The target is a tetratricopeptide repeat group 5 domain-containing protein from Bacillales, and the sequence shown may be only one domain of it. Repeats of this family typically fold into pairs of helices and often serve as docking surfaces for other proteins.

Target: MNTKSNFRERLNKAIALREDGRAKQDMAILKEARDLLLNMSKDHPDNAEINYQIGIAYDNSGLNNKAIPYYVKSIDQGLSGSDLQRCLFGLKACSAPLSIRIFACGGFST

The binder is an antibody Fv, a VH paired with a VL. Residues are numbered sequentially along each chain.

Starting design: VH: QVHLVQSGAEVKEPGSSVTVSCKASGGIFRVLGISWVRQAPGQGLEWMGGIFIISDTRTSAQRFQGRVTFTADESTTTVYMDLSSLRSDDTAVYYCAREGYTDPESDSDRVAIHLDSWGQGTLVTVSS VL: EIVMTQSPATLSLSSGERATLSCRASRSIDLLLAWYQQKPGQAPRLLIYDTSKRATGFSARFAGSGSGTEFTLTISSLQSEDSAIYYCQQGELGGPLTFGQGTKVEIK

Here is the predicted structure of the unmutated complex.
């Protein structure tokens, strides 16, 4: 199974698709990207980066409560560096009361 | 994994207040959600509310609104429950518990909460 | 508020028997159900989450099923260490959590 080179290629494609969906504000494209990432997580259940990207995909779709479990899981799995800082920012924004989220949301910088 | 250690038993007078502490270790404190659950002698479990630490978002069960406050201290990795205006039917064991989450398979923004790590409990006795 | 109702109140069985515990929600909760085991003098312990997913440290003898308003916990071959009170629980982010009143499982 050529999973390691296939893994990075699959992940990069899913990230690019998510970024396209976000730029277009297209919920169907964002769902497609989420579904790709969710399928990847079945093959790589302990991968912090995949769970982080799923969190972003839900966050980009405005499904803030859905993003929270994935952000928390990615941190528990050892997410580090700049991804950790972005994840903590996203987690704080997604878990805040709605009125705070609206005014504080500048926020997820990918 | 996350371990929760609570403060010791308390005996209180009616009309007073109590603070129960819950010290967390073995995880990243800032990202924890902590629920509080009580159990009166011989009775079932009653959710009181909780705190999601990173955003300082607090919820309380309707029957405790106005009497319960949840706070967190990052420097000591400790969460606190303060219950005021105590009465004899507040006699119970009080538990803190870590909130765990799973994505229920749906397109809605609903996320299930379960309580996956529990403190040992703190008996609070309010004299009758 | 969603009321969780458990039955029976007490289940008294011999070792090796199958125990079946029921939990009913007053409204549909989809798959948002957890089960807890509590032994005397101890804190509750998460047993099942998301209706059917078993928590770490519990035997495959424990199985959860159901959806909507009707849920079941099954213990396929009852052991002496399974003597406890079992609680079902519903809840989601931002909403209140509620517990059933418990089912006591006893070994004859």
């Amino acid at each position: 199974m050529n999973t390691k080179s296939n893994f990075r290629e699959r992940l990069n494609k899913a990230i690019a698709l998510r970024e396209d969906g976000r730029a277009k504000q297209d919920m169907a494209i964002l769902k497609e990207a989420r579904d790709l990432l969710l399928n990847m997580s079945k093959d790589h259940p302990d991968n912090a980066e995949i769970n982080y990207q799923i969190g972003i995909a839900y966050d980009n779709s405005g499904l803030n409560n859905k993003a929270i479990p994935y952000y928390v899981k990615s941190i528990d799995q050892g997410l580090s560096g700049s991804d950790l800082q972005r994840c903590l920012f996203g987690l704080k924004a997604c878990s805040a009361p709605l009125s705070i989220r609206i005014f504080a949301c500048g926020g997820f910088s990918t | 994994q996350v371990h929760l250690v609570q403060s010791g038993a308390e005996v209180k007078e009616p009309g007073s207040s109590v603070t129960v502490s819950c010290k967390a270790s073995g995880g990243i404190f800032r990202v924890l959600g902590i629920s509080w659950v009580r159990q009166a002698p011989g009775q079932g479990l009653e959710w009181m509310g909780g705190i999601f630490i990173i955003s300082d978002t607090r919820t309380s069960a309707q029957r405790f609104q106005g009497r319960v406050t949840f706070t967190a201290d990052e420097s000591t990795t400790t969460v606190y429950m303060d219950l005021s205006s105590l009465r004899s039917d507040d006699t119970a064991v009080y538990y803190c518990a870590r909130e765990g989450y799973t994505d229920p398979e749906s397109d809605s923004d609903r996320v299930a909460i379960h309580l996956d790590s529990w403190g040992q409990g703190t008996l609070v006795t309010v004299s009758s | 508020e969603i009321v969780m109702t458990q039955s029976p109140a007490t289940l008294s069985l011999s070792s090796g028997e199958r125990a079946t515990l029921s939990c009913r929600a007053s409204r549909s909760i989809d798959l948002l159900l957890a089960w807890y085991q509590q032994k005397p003098g101890q804190a509750p312990r998460l047993l099942i989450y998301d209706t059917s997913k078993r928590a770490t440290g519990f035997s495959a003898r424990f199985a959860g099923s159901g959806s909507g308003t009707e849920f079941t916990l099954t213990i396929s071959s009852l052991q002496s260490e399974d003597s406890a009170i079992y609680y079902c629980q519903q809840g989601e982010l931002g909403g209140p959590l509620t517990f059933g009143q418990g089912t006591k499982v006893e070994i004859k």

Both the structures and the verdicts on binding in what follows are computed; nothing here has been measured.

In the starting model, VH does most of the work. Its first two CDRs lie against a helical, largely greasy patch of the target. I28 and V31 sit on target I75, with V31 also touching L91, while F52 and I54 cover L91 and its neighbors L88, K92 and S95. At the edge of that patch, the side chains of VH S55 and T57 hydrogen-bond to target S95. CDR-H3 reaches across to a more mixed surface, where VH Y101 rests on target P69, R98 pairs with D76, and D103 forms a salt bridge with K66 and a hydrogen bond with Y70. Further along the loop, D109 and V111 settle around target N65 and K66. VL contributes mainly through L93 in CDR-L3, which contacts target N65 and I68.

## Candidate 1: VL L93→N

With L93→N in VL, the binder is predicted to hold the target just as firmly, and the parent sequence keeps its leucine. L93 makes nonpolar contact with target N65 and I68. Asparagine gives up that packing but hydrogen-bonds to N65. The likely reading is that one polar contact with a polar neighbor makes up for the lost greasy one. Nearby, VH Y101 also picks up contact with target I68.

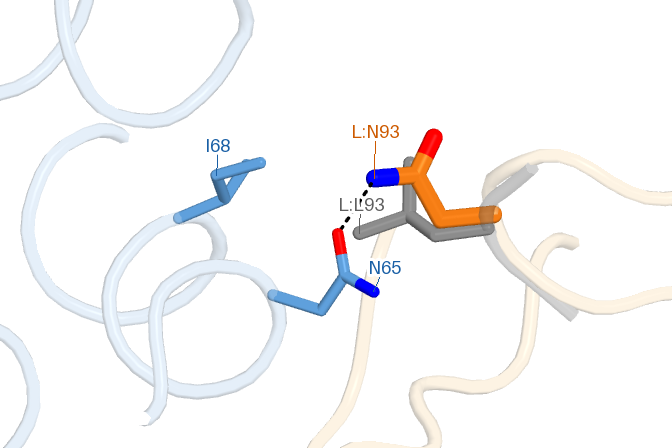
VL L93→N in close-up, with the old side chain in gray, the new one in orange and target residues N65 and I68 in blue. These views use one predicted model apiece and draw its polar contacts as dashes; the description keeps to bonds found in a majority of the models.

## Candidate 2: VH I54→D

The binder is altered by I54→D in VH, in the middle of CDR-H2. Its predicted grip on the target is thereby loosened, and by a large margin, so I54 stays. In the parent sequence this isoleucine nestles among target L88, L91 and K92. With aspartate the model no longer settles on a reliable arrangement, so there are no new contacts to interpret. A charged side chain is probably a poor fit for a spot lined by two leucines, even with a lysine close by.

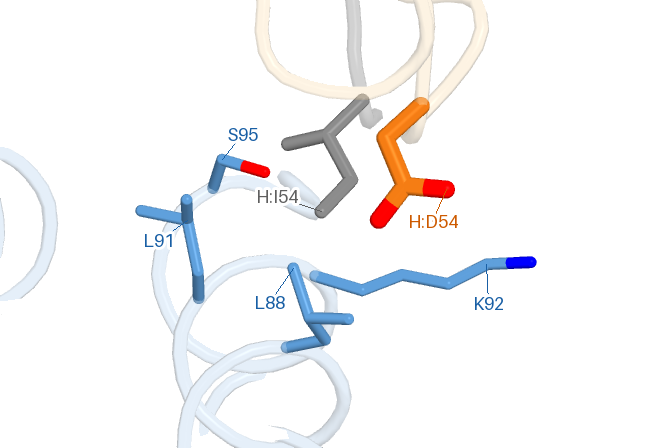
VH I54→D in close-up, with target residues L88, L91, K92 and S95.

## Candidate 3: VH V31→I

With V31→I in place in CDR-H1 of VH, predicted binding to the target is much stronger than for the parent sequence. The mutation is carried forward, and I31 belongs to the parent from here on. The residue touches the same target side chains before and after, I75 and L91. Isoleucine is slightly larger and just as nonpolar, so it may simply fill this greasy contact better. VH Y101 also gains contact with target I68, though the model cannot say how much that adds.

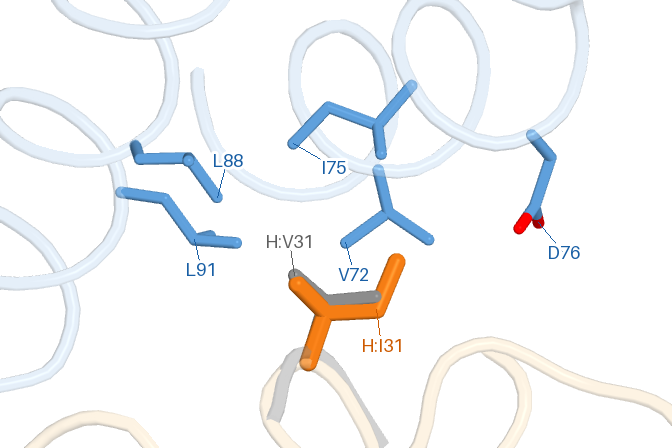
VH V31→I in close-up, with target residues V72, I75, D76, L88 and L91.

## Candidate 4: VH S55→H

With S55→H in VH, the binder is predicted to hold the target far less firmly, and serine is retained. S55 is a small CDR-H2 residue whose side chain hydrogen-bonds to target S95, both to its side chain and to its backbone, while packing on S95 and A96. Histidine turns instead to K92, bonding to its backbone, and keeps only A96 from the old set. The neighboring VH T57 also loses its hydrogen bond to S95. Histidine is probably too bulky for a place that suits a small polar residue.

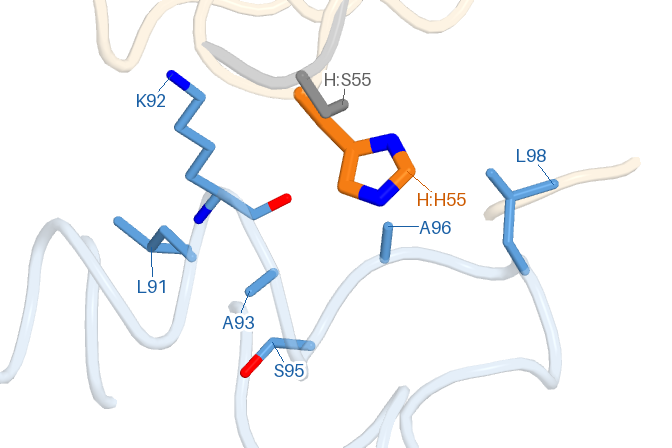
VH S55→H in close-up, with target residues L91, K92, A93, S95, A96 and L98.

## Candidate 5: VL L93→A

The binder is altered by L93→A in VL, a second mutation at the position tried first. Its predicted grip on the target is thereby loosened severely, and L93 is kept. Alanine still touches target N65 but no longer reaches I68, and unlike asparagine it has no polar group in its side chain to offer N65. The short side chain probably leaves this edge of the interface underfilled. The change is also felt in VH, where D103 loses its contacts with target K66 and Y70 while P104 moves onto Y70, so the damage may not all arise at position 93.

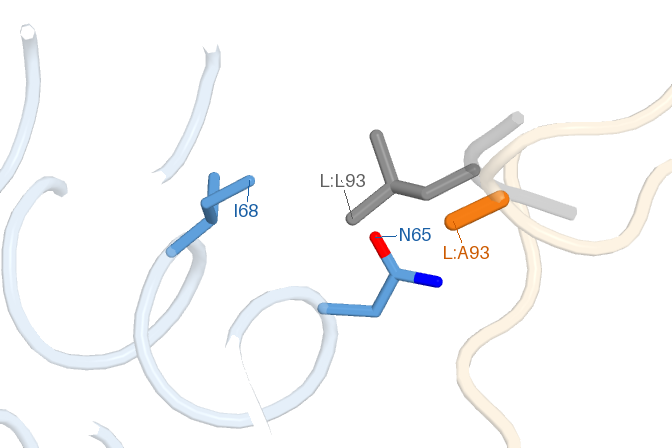
VL L93→A in close-up, with target residues N65 and I68.

## Candidate 6: VH T102→V

With T102→V in place in CDR-H3 of VH, predicted binding to the target is about the same as for the parent sequence, which therefore stands. T102 only grazes target P69, and valine makes no lasting contact at all. The neighboring Y101 lets go of I68, yet the prediction hardly moves. The side chain at 102 seems to sit too far out for its polarity to matter much.

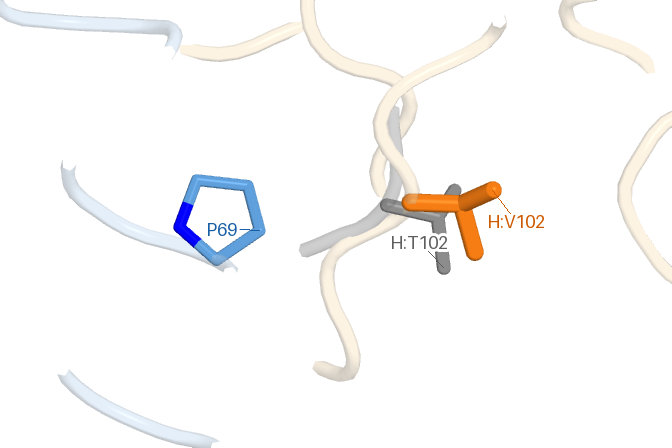
VH T102→V in close-up, with target residue P69.

## Candidate 7: VH I54→E

With I54→E in VH, the binder is predicted to hold the target far less firmly, so the isoleucine remains. This is the other acidic residue at the position where aspartate was tried. The parent's I54 packs against target L88, L91 and K92; with glutamate, as with aspartate, no dependable arrangement emerges. Glutamate is longer and might have been expected to reach K92, but any such benefit evidently doesn't rescue the model. The shared problem is probably the negative charge beside the leucines.

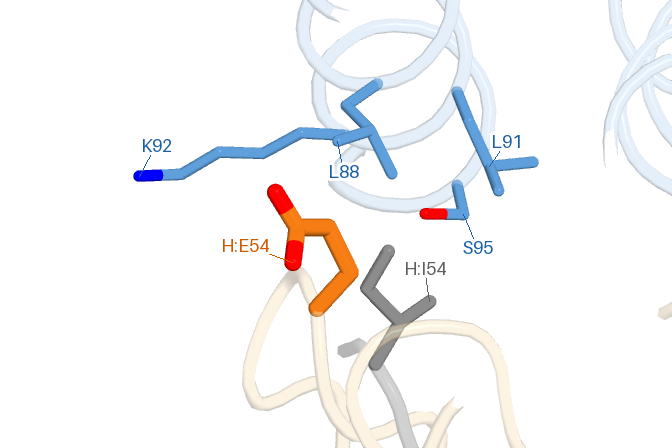
VH I54→E in close-up, with target residues L88, L91, K92 and S95.

## Candidate 8: VL L93→V

The binder is altered by L93→V in VL. Its predicted grip on the target is thereby loosened, plainly though less drastically than with alanine, and leucine stays in the parent sequence. Valine packs on target N65, and its backbone hydrogen-bonds to that same residue, but contact with I68 is gone. Valine is nonpolar like leucine but shorter, so reach is the likely shortfall. A new contact between VH T57 and target P97 doesn't make up the difference.

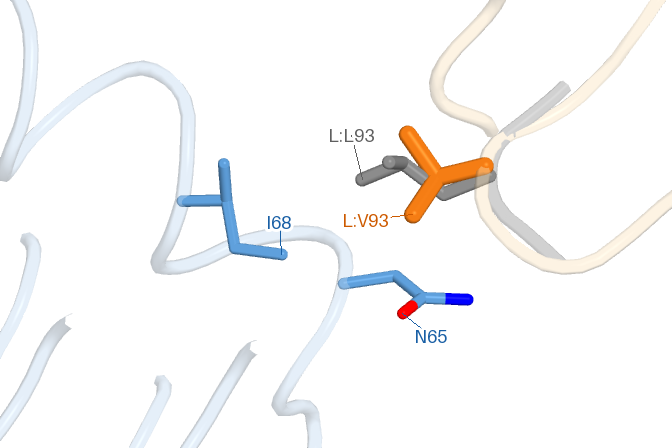
VL L93→V in close-up, with target residues N65 and I68.

## Candidate 9: VH D103→L

With D103→L in place in CDR-H3 of VH, predicted binding to the target is stronger than for the parent sequence. The mutation is carried forward, so the parent now has both I31 and L103. Aspartate had a salt bridge with target K66 and a hydrogen bond with Y70. Leucine gives up both and packs on P69, Y70 and the carbon chain of K73. A nonpolar side chain probably suits the proline and the aromatic ring better than a charged one does. The loop adjusts too: VH P104 gains contacts with target Y58, K66 and P69, while Y101 loses I68 and V111 loses N65.

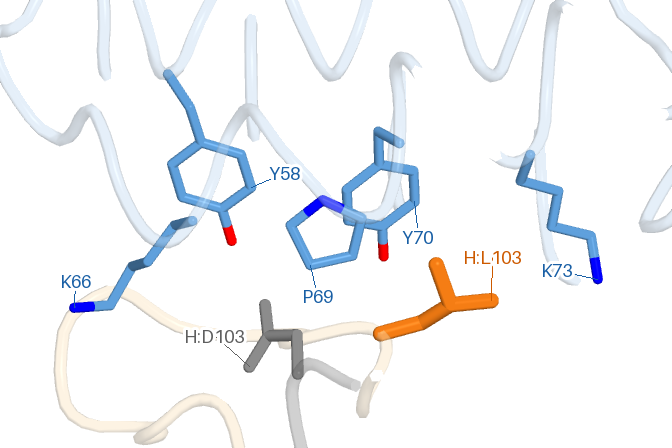
VH D103→L in close-up, with target residues Y58, K66, P69, Y70 and K73.

## Candidate 10: VH R58→T

With R58→T in VH, the binder is predicted to hold the target just as firmly, and the arginine stays. R58 lies at the far end of CDR-H2 and makes no lasting contact with the target; neither does threonine. Removing a positive charge here has no visible consequence, most likely because the side chain is outside the interface.

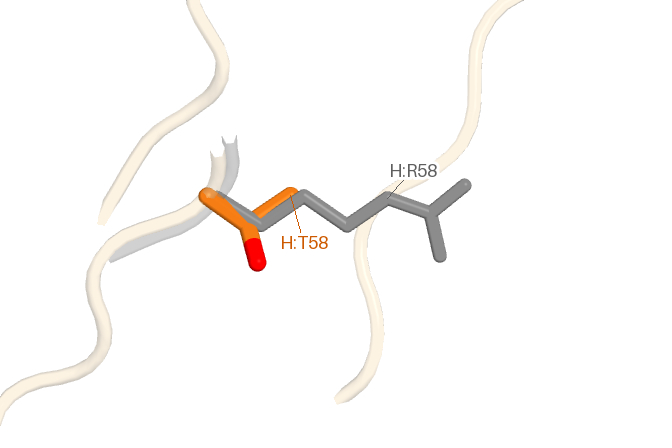
VH R58→T in close-up, with no target residue close enough to be drawn.

## Candidate 11: VL T51→A

The binder is altered by T51→A in CDR-L2 of VL. Its predicted grip on the target is thereby left as it was, and the parent sequence is unchanged. Threonine has no lasting target contact to lose, and alanine finds none. This part of VL appears to sit away from the target, so trimming a small polar side chain costs nothing noticeable.

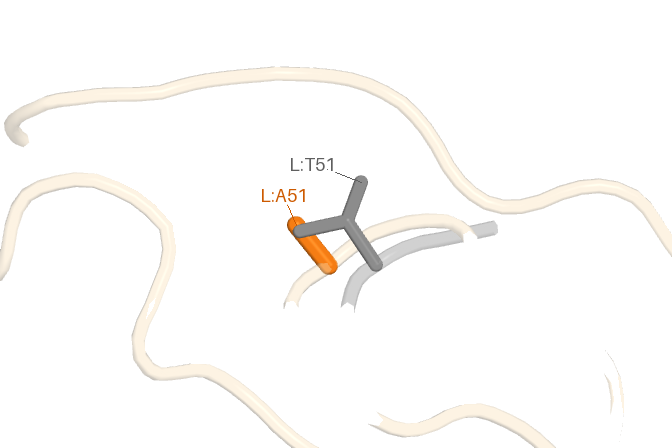
VL T51→A in close-up, with no target residue close enough to be drawn.

## Candidate 12: VH Y101→L

With Y101→L in place in VH, predicted binding to the target is about the same as for the parent sequence, and tyrosine is kept. Both side chains pack on target P69. The contact seems to need a sizable nonpolar surface rather than an aromatic ring or a hydroxyl group.

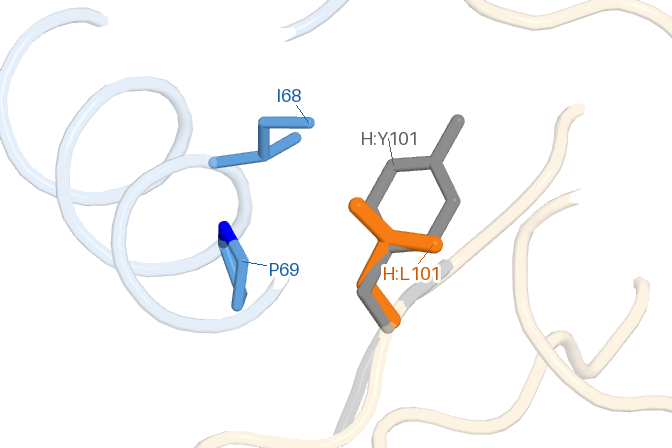
VH Y101→L in close-up, with target residues I68 and P69.

## Candidate 13: VH P104→S

With P104→S in VH, the binder is predicted to hold the target just as firmly, and proline stays in place. The contacts, however, are rearranged. P104 packs on target Y58, K66, P69 and Y70, and its backbone hydrogen-bonds to both tyrosines; serine retains only a backbone bond, now to K66. VH L103 shifts toward Y58 and K66, and S106 adds a backbone bond to K66, while the salt bridges from R98 to target D76 and from D107 to R34 disappear. The gains may offset the losses, but the contacts alone don't settle why the balance comes out even.

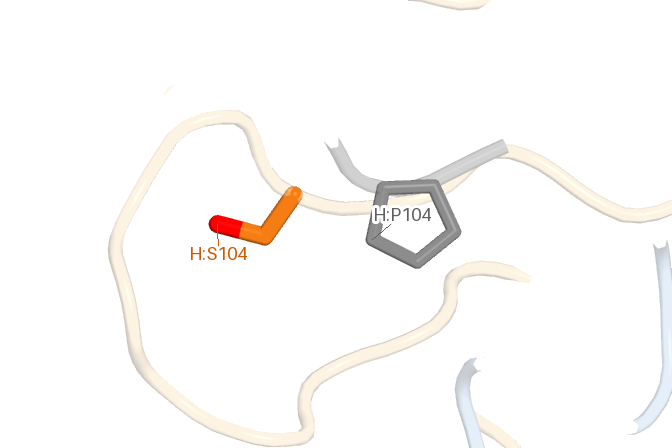
VH P104→S in close-up, with the old binder laid onto the new pose and no target residue close enough to be drawn.

## Candidate 14: VH R30→I

The binder is altered by R30→I in CDR-H1 of VH. Its predicted grip on the target is thereby kept as it was, and the arginine remains. R30 sits near target K92, a pairing of like charges that looks unfavorable on paper. Isoleucine removes the repulsion but only brushes L88. The repulsion is probably weak to begin with, and the new side chain adds little of its own.

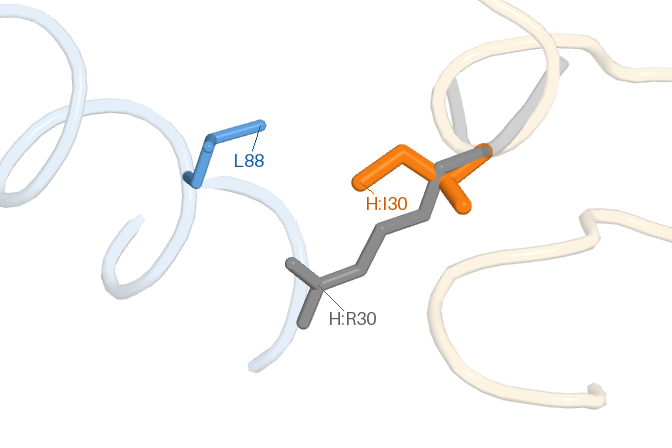
VH R30→I in close-up, with target residue L88.

## Candidate 15: VH I31→M

With I31→M in place in VH, predicted binding to the target is about the same as for the parent sequence, which keeps isoleucine. Methionine stays on target I75 but exchanges L91 for V72. Around it, VH I28 reaches L84 and Y101 reaches V72. One nonpolar side chain of good size replaces another on a greasy surface, which probably explains the even result.

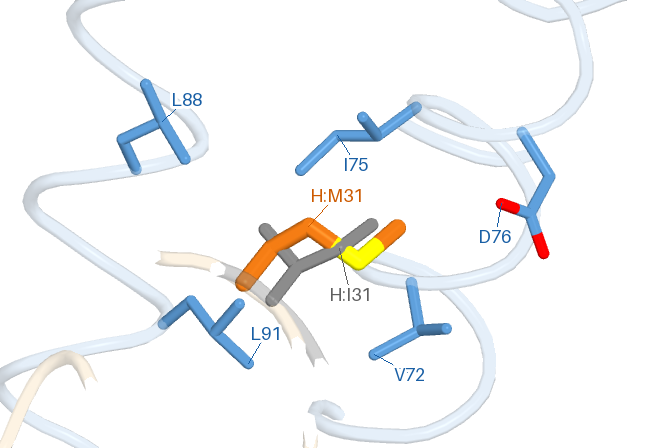
VH I31→M in close-up, with target residues V72, I75, D76, L88 and L91.

## Candidate 16: VH I28→T

With I28→T in VH, the binder is predicted to hold the target just as firmly, and I28 stays. In the current parent sequence this isoleucine only skims target I75, whereas threonine packs on it. This looks like a marginal contact at the rim, where a smaller, partly polar side chain serves equally well.

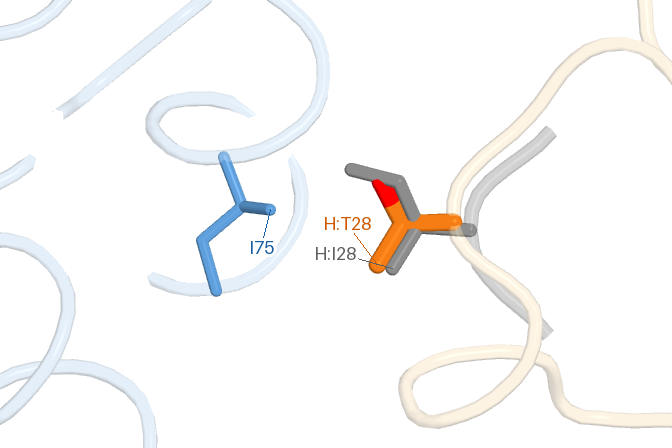
VH I28→T in close-up, with target residue I75.

## Candidate 17: VH L103→S

The binder is altered by L103→S in VH. Its predicted grip on the target is thereby loosened drastically, and leucine is retained. L103 packs on target P69, Y70 and K73; with serine the model loses any trustworthy arrangement. Serine has neither leucine's nonpolar bulk nor the charge that let aspartate pair with K66, which may be why it fares so badly.

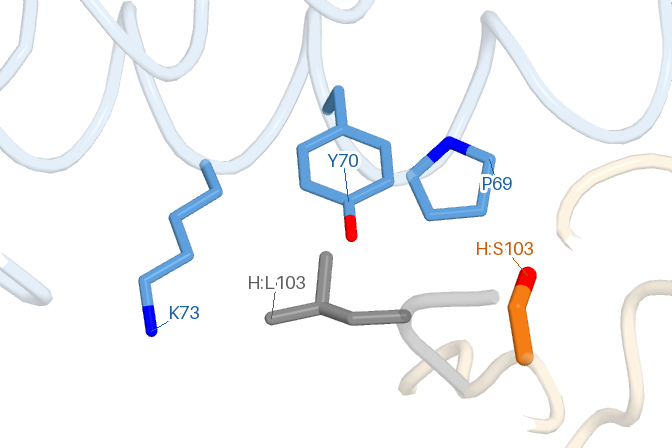
VH L103→S in close-up, laid onto the earlier design's pose, with target residues P69, Y70 and K73.

## The final design

The best design overall is the parent sequence that emerges from candidate 9. It differs from the start by V31→I and D103→L, both in VH, and is predicted to bind much more strongly than the starting design.

Final design: VH: QVHLVQSGAEVKEPGSSVTVSCKASGGIFRILGISWVRQAPGQGLEWMGGIFIISDTRTSAQRFQGRVTFTADESTTTVYMDLSSLRSDDTAVYYCAREGYTLPESDSDRVAIHLDSWGQGTLVTVSS VL: EIVMTQSPATLSLSSGERATLSCRASRSIDLLLAWYQQKPGQAPRLLIYDTSKRATGFSARFAGSGSGTEFTLTISSLQSEDSAIYYCQQGELGGPLTFGQGTKVEIK

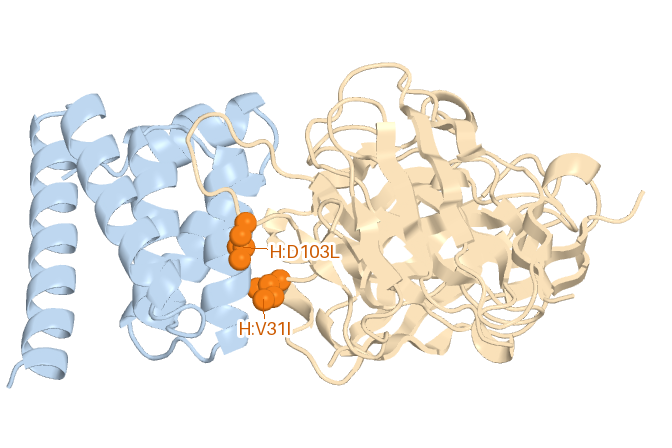
The whole final complex, with the target in pale blue, the binder in pale orange and the side chains that differ from the start as orange spheres.

## What this target wants from a binder

The predictions favor a VH-led interface with a greasy core. At VH 31, over target I75 and L91, they favor a nonpolar side chain larger than valine; isoleucine and methionine come out level. At VH 54, among L88, L91 and K92, isoleucine is the residue to keep, and acidic replacements are the thing to avoid, despite the nearby lysine.

VH 55 calls for something small and polar beside target S95 and A96. Serine fits, and histidine is predicted to cost a great deal. T57 bonds to the same S95, but it is never varied, so its own importance remains open.

In CDR-H3, position 103 favors leucine against target P69, Y70 and K73. Aspartate is workable but weaker, and serine should be avoided. Position 101 needs nonpolar cover for P69, which tyrosine and leucine supply equally well. Position 104 tolerates serine as well as proline, though the loop rearranges around it.

From VL, position 93 needs either the reach of leucine toward target N65 and I68 or a polar partner for N65. Asparagine matched leucine, but only in the starting design, before the two VH changes. Valine and alanine fall short, alanine more severely, though its effect comes with shifts in CDR-H3.

Elsewhere there is freedom. The single changes tried at VH 28, 30, 58 and 102 and at VL 51 leave predicted binding about where it was, so these positions look better suited to tuning other properties than to seeking affinity.